Q: The target is a thioredoxin domain-containing protein from the Parcubacteria group: MKLLKFGAVWCKECLVMKPMWAEIEEEIPELASEYYEADDNPEILKKYSVSDVPAFIFLDKEGTEILRLQGLQSKEELVKIVKENLDK

The starting binder is a nanobody, numbered sequentially along its chain: EVQLAESGGGLVEPGGSLRLSCAASGRTSGIATMGWGRQAPGKQRELVATIFRDGSTEYVDSVKGRFTISRDNAKNTVYLQMNSLKPEDTAVYYCNAEIDIRPGVQLVSWGQGTQVTVSS

Backbone model:
Amino acid sequence: MKLLKFGAVWCKECLVMKPMWAEIEEEIPELASEYYEADDNPEILKKYSVSDVPAFIFLDKEGTEILRLQGLQSKEELVKIVKENLDK
Amino acid sequence: EVQLAESGGGLVEPGGSLRLSCAASGRTSGIATMGWGRQAPGKQRELVATIFRDGSTEYVDSVKGRFTISRDNAKNTVYLQMNSLKPEDTAVYYCNAEIDIRPGVQLVSWGQGTQVTVSS
Repeated sequence: MKLLKFGAVWCKECLVMKPMWAEIEEEIPELASEYYEADDNPEILKKYSVSDVPAFIFLDKEGTEILRLQGLQSKEELVKIVKENLDK
Repeated sequence: EVQLAESGGGLVEPGGSLRLSCAASGRTSGIATMGWGRQAPGKQRELVATIFRDGSTEYVDSVKGRFTISRDNAKNTVYLQMNSLKPEDTAVYYCNAEIDIRPGVQLVSWGQGTQVTVSS
């Protein structure tokens, strides 16, 4: 499983989510993730049809999207989702 | 669970046309979007066309003007009309649906795929 994180410097919710993900990634070091700044990556936003930030897209081992999250999420919910999908 | 069943693939010459269909069944009330992706040999699956609940559409640039997505909400069916087909359109075409589970969370479901081959 691979996580794509989309955010922007002007995005207030993204400022909340960044440190939350940093904590999760420290607690689950096997989580593979990539971050994309929206204003610098219009082609990647188009590829995954990302219209709003923050967005979090979960890919399986073949790179196929299985789940997407948008907006504020609690750390407890994110940890649950990551653990449920980590082996996909 | 949502089940997706594709049909309409086949072999066609360059410049030809095909129409793909995808019927959704099961717990369809949460479907927010339906669409099509494709996967060519040795490549990652790419989104091709999406139709949203409000009827708006999005396409990957390489198919704009050639492909048209449409939806029959009464049948929970999405269609992909593919015109002016090119060899680079050769792929397995997968139907997809994004299903609202709760605010800000969508599950993505995929069909089994239908082969489209464009060759002379």

A: The structures here are modeled, and every effect on binding is a prediction drawn from them, not a measurement.

Q: E58Y in the binder's CDR2, with R102K in CDR3, would impair recognition of the target. True?

A: True, predicted recognition is badly impaired. Originally, E58 hydrogen-bonds to target S49 and R102 forms a salt bridge with target E77. The variant has no reliable pose, and the edits' effects cannot be separated.

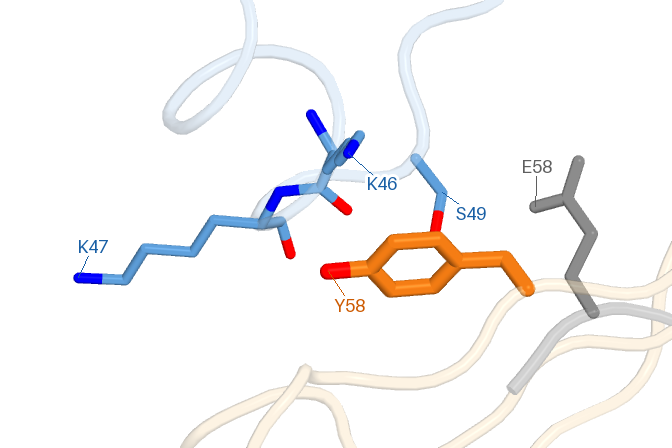
E58Y near target K46, K47 and S49, with the old side chain gray, the new one orange and target residues blue. Throughout, dashed lines are the polar contacts of just the one model drawn; a bond that most other predictions lack is treated as absent in the text.

Q: If we swap in G104E and V108I, both in CDR3, does the binder hold on any differently?

A: Yes, its predicted hold is far weaker. G104 makes backbone hydrogen bonds to target Q70 and Q73, while V108 rests against target E65 and I66 and pairs with the I66 backbone. The variant finds no convincing placement.

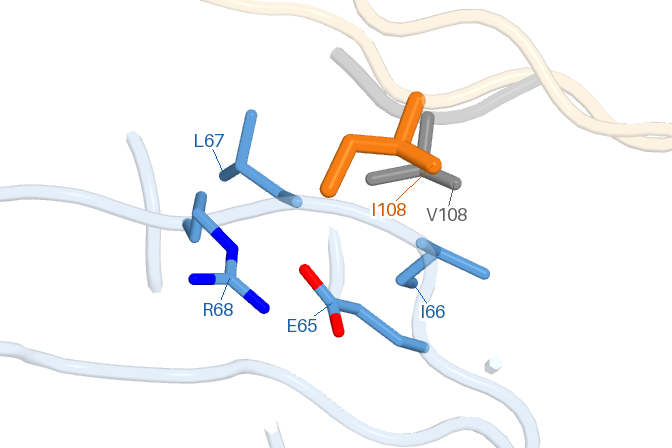
V108I laid onto the earlier pose, beside target E65, I66, L67 and R68.

Q: Up, down or flat: how does G104E alone affect binding?

A: Sharply down in the prediction. This edit is enough to leave the pose uncertain. Glycine's tiny size and flexible backbone probably let the loop approach target Q70 and Q73.

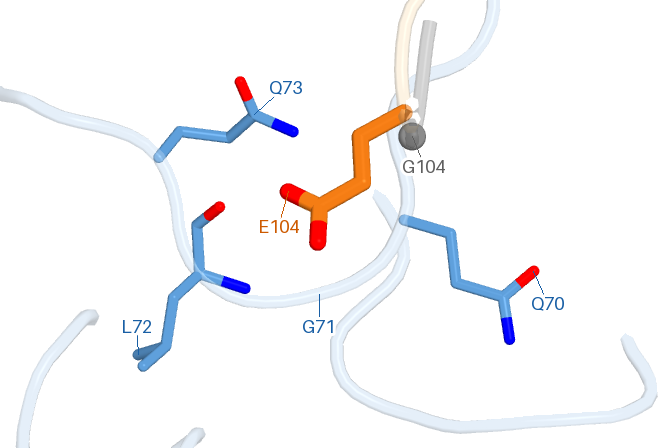
G104E laid onto the earlier pose, beside target Q70, G71, L72 and Q73.

Q: E98I with G104P, both in CDR3, would impair recognition. True?

A: True, severely so in the model, with no dependable pose. Isoleucine cannot make E98's salt bridge to target R68, and proline lacks glycine's flexibility and backbone NH. Either edit could contribute.

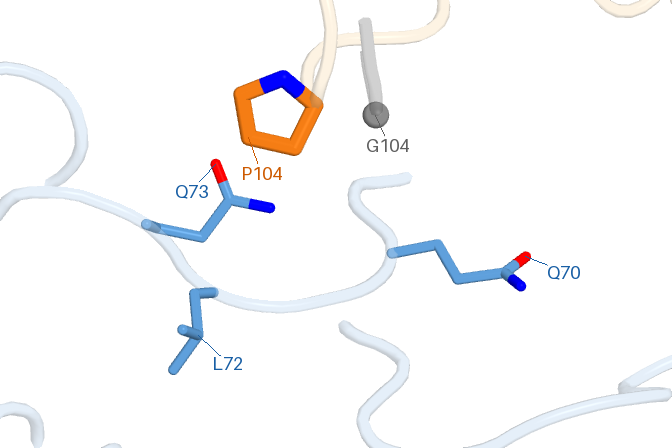
G104P near target Q70, L72 and Q73.

Q: Does swapping in E98D alone change the hold?

A: Yes, it is predicted to loosen greatly. E98 sits between attraction to target R68 and repulsion from target E65. Aspartate keeps the charge on a shorter arm, which may place it poorly, but there is no trustworthy pose to check.

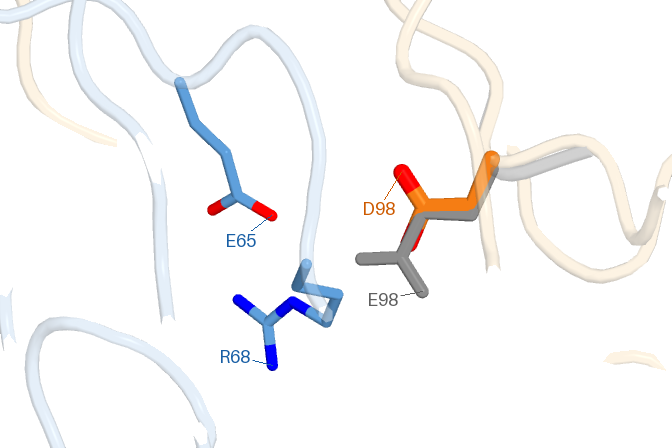
E98D near target E65 and R68.

Q: Up, down or flat for R102K with L107E in CDR3?

A: Up, as computed, and this becomes the working design. K102 keeps the salt bridge to target E77. Where L107 leaned on target L67, E107 only grazes target I66 and L67. These contacts don't explain the gain.

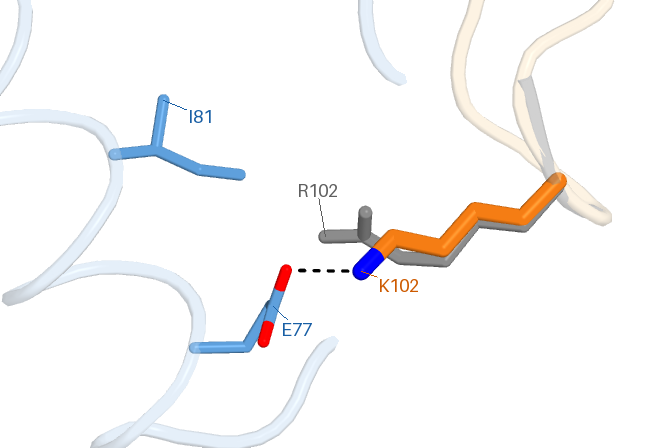
R102K near target E77 and I81.

Q: Adding E58I, D100E, Q106G and E107L would impair recognition. True?

A: Not true; predicted recognition improves, and all four carry forward. I58 trades a hydrogen bond to target S49 for packing against target K46, S49 and S51. In CDR3, residue 100 still has no lasting contact, G106 keeps the backbone bond to target R68, and L107 touches only lightly.

Binder Q44 also shifts from target K47 to E62, binder L47 meets target Y48, and binder E98 no longer crowds target E65. The broader packing at 58 plausibly helps, but no edit is isolated.

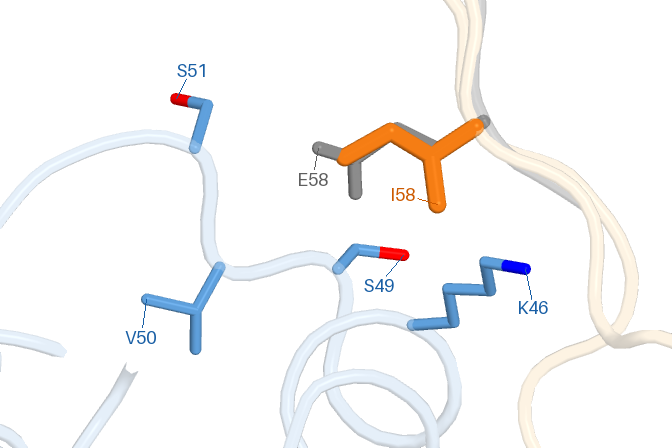
E58I near target K46, S49, V50 and S51, with the old binder laid onto the new pose.

Q: If we swap in F52I in CDR2, is the hold any different?

A: Yes, the modeled hold is much weaker. F52 lies against target S51, whereas isoleucine makes no stable contact. Binder I58 also loses target K46 and S51, suggesting that the aromatic ring supports the whole patch.

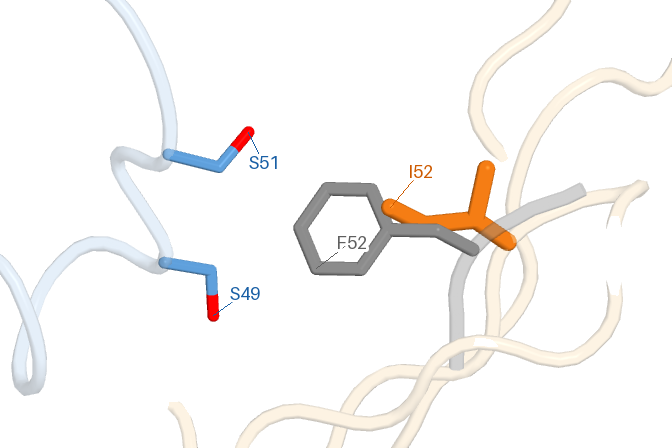
F52I near target S49 and S51.

Q: Up, down or flat for K102L with V105N in CDR3?

A: Far down in the prediction, with no credible pose. Leucine cannot form the salt bridge to target E77, and asparagine puts a polar group where valine meets hydrophobic target L69. Either could be costly.

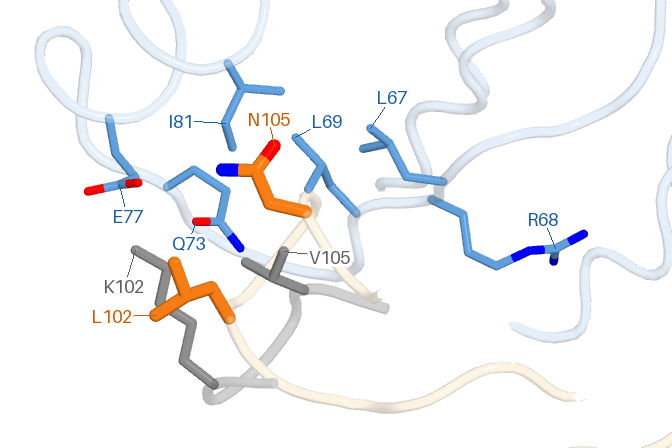
V105N and K102L laid onto the earlier pose, near target L67, R68, L69, Q73, E77 and I81.

Q: K102R would impair recognition. True?

A: Not true; it is predicted to improve, so the working design regains arginine. Both residues bridge to target E77, but arginine's longer reach and broad charged group may suit the pairing better here.

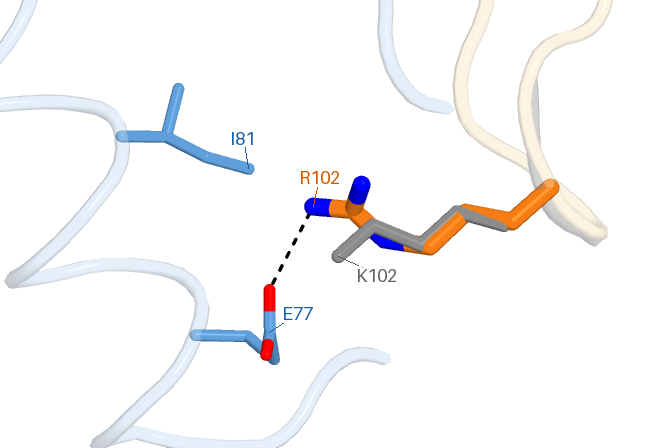
K102R near target E77 and I81.

Q: Does swapping in Y59K in CDR2 alter the hold?

A: Yes, the binder is expected to hold on better, and K59 is kept. Tyrosine and lysine both just brush target K46, so the contacts offer no explanation.

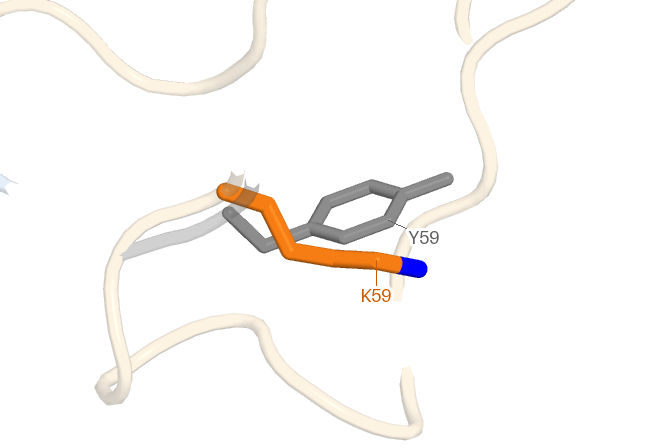
Y59K, with no target residue close enough to be drawn.

Q: Up, down or flat for I58V with L107I?

A: Steeply down, as modeled. The smaller V58 keeps target K46 but loses S49 and S51. L107 nestles against target L67 in the working design, while I107 only skims target I66 and L67. Both sites lose packing despite conservative edits.

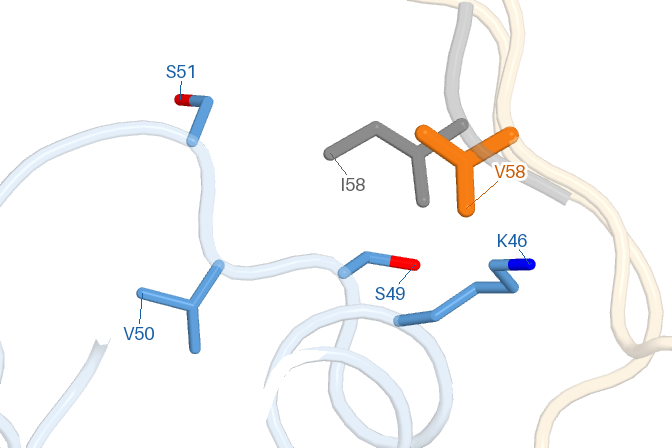
I58V near target K46, S49, V50 and S51.

Q: G106N would impair recognition. True?

A: Not true; predicted recognition stays about level, and the working design keeps G106. The bond to target R68 runs backbone to backbone, which probably explains the tolerance. Binder E98 regains both its salt bridge to target R68 and its unfavorable closeness to target E65.

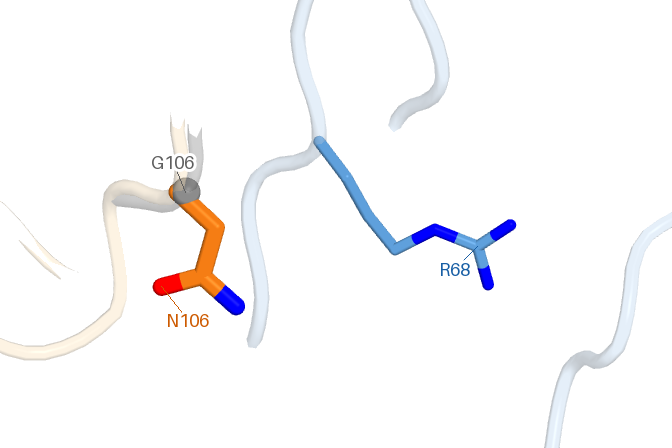
G106N near target R68.

Q: If we swap in I58L and G104V, does the hold change?

A: Yes, the computed hold falls greatly, and the pose is uncertain. Leucine reshapes the side chain facing target K46, S49 and S51, while valine adds bulk by target Q70 and Q73. The G104E result makes valine a suspect, without clearing leucine.

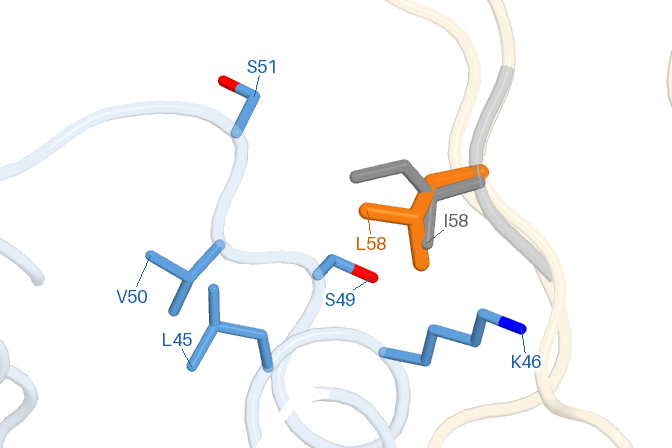
I58L laid onto the earlier pose, near target L45, K46, S49, V50 and S51.

Q: Up, down or flat for R53L with I58R, both in CDR2?

A: Far down, by prediction. Residue 53 has no consistent contact either way. R58 keeps only target S51, and its positive charge may be unwelcome near target K46. Binder Q44 also loses its hydrogen bond to target E62, and binder T50 and V108 lose packing on target S49 and L67, respectively.

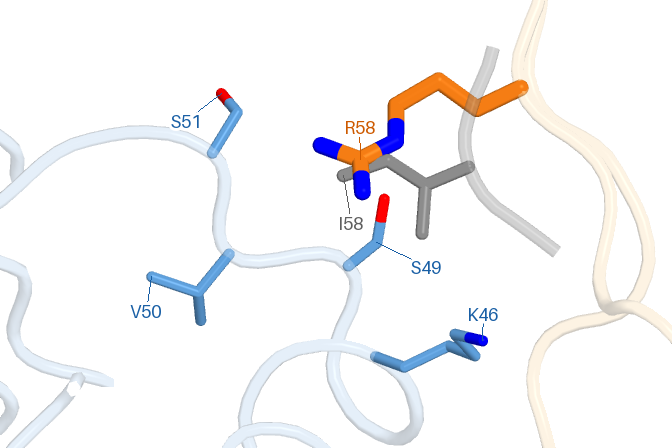
I58R near target K46, S49, V50 and S51.

Q: I58T alone would impair recognition. True?

A: True, predicted recognition is impaired. Threonine hydrogen-bonds to target S49 but gives up isoleucine's packing, and binder T50 stops packing on S49 too. Nonpolar coverage seems worth more here than that bond.

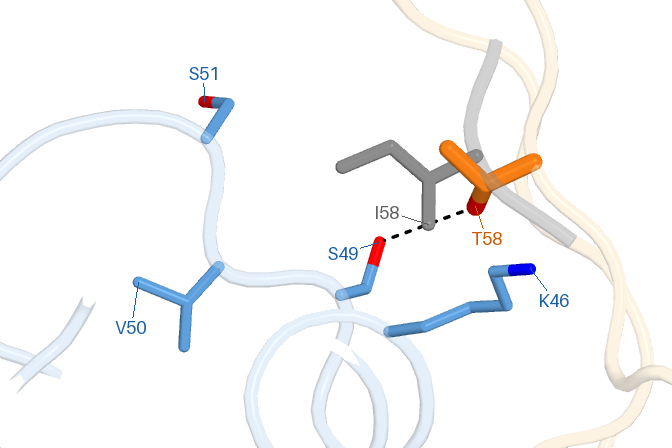
I58T near target K46, S49, V50 and S51.

Q: Does swapping in E98G with G106Q change the hold?

A: Yes, the predicted hold is better, and both edits join the working design. G98 gives up glutamate's contact with target R68, Q106 keeps the backbone bond to R68, and binder V108 loses contact with target L67. Removing an acid near target E65 may help, though neither edit is tested alone.

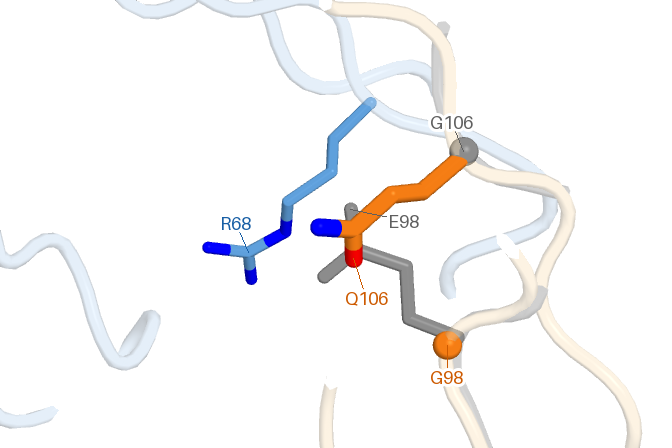
G106Q and E98G near target R68.

Q: Up, down or flat for I58L with G104A?

A: Markedly down in the model. L58 keeps target S49 and S51 but loses K46. A104 retains the backbone bond to target Q70 and presses against that residue, but loses the bond to target Q73. Either loss could matter.

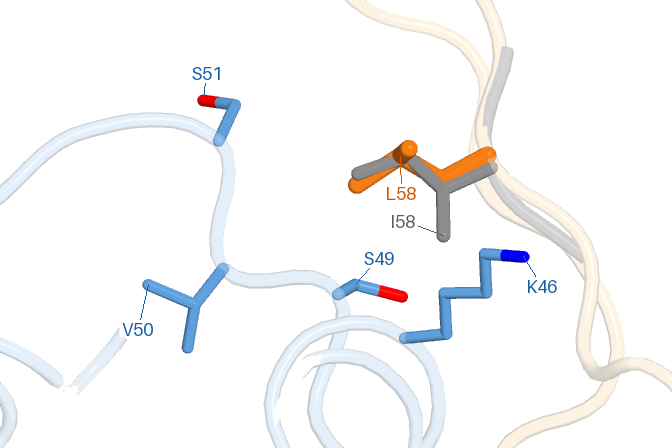
I58L near target K46, S49, V50 and S51.

Q: T50R with K59R, both in CDR2, would impair recognition. True?

A: True, predicted recognition suffers heavily. R50 still touches target S49 but loses threonine's hydrogen bond to it. It gains a salt bridge to target E65 while approaching the like-charged target R68. Binder V108 regains target L67, and residue 59 remains marginal to target K46. T50R is the likelier cause, though it is not isolated.

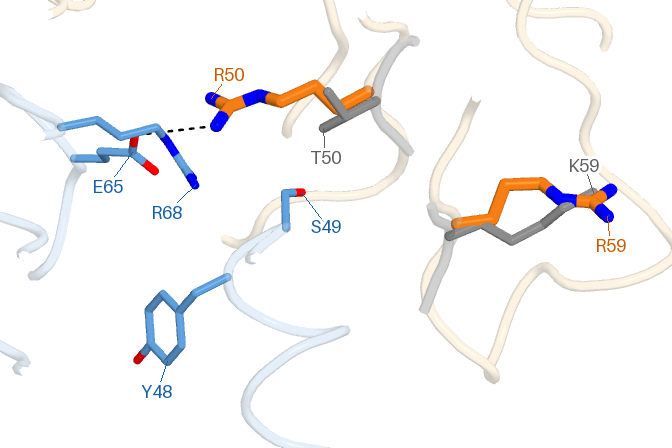
T50R and K59R, with target Y48, S49, E65 and R68.

Q: Which design is best overall?

A: The one that differs from the start by E58I, Y59K, E98G and D100E. It is predicted to bind far better, with a confidently modeled interface: EVQLAESGGGLVEPGGSLRLSCAASGRTSGIATMGWGRQAPGKQRELVATIFRDGSTIKVDSVKGRFTISRDNAKNTVYLQMNSLKPEDTAVYYCNAGIEIRPGVQLVSWGQGTQVTVSS

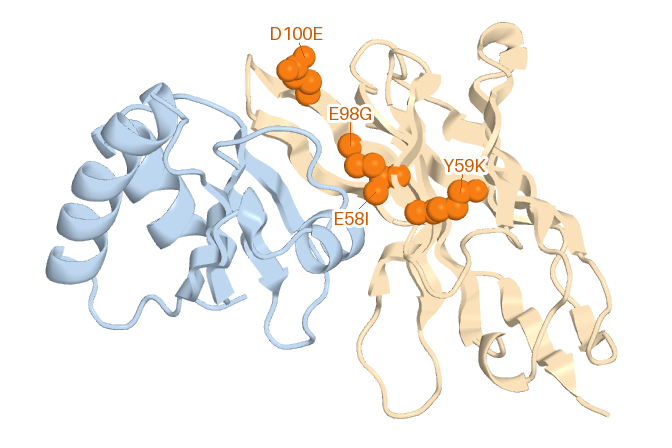
The final complex, with the target pale blue, the binder pale orange and changed side chains as orange spheres.

Q: What does this target want from a binder?

A: The predictions favor a CDR3 that pairs with the target strand: binder G104, Q106 and V108 bond backbone to backbone with target Q70, R68 and I66. They favor glycine at 104, hydrophobic V105 and L107 against target L69 and L67, and arginine at 102 for target E77. Position 106 is more tolerant.

In CDR2, they favor small, polar T50, aromatic F52 and nonpolar I58 over target K46, S49 and S51, plus K59 for reasons that remain unclear. In the framework, binder Q44, R45, L47, D61 and W110 meet target E62, T64, Y48, K46 and E65, respectively, though no edit tests them.

The predictions argue against adding a side chain at 104, removing the ring at 52, making 58 smaller or polar, placing aspartate at 98, and probably arginine at 50.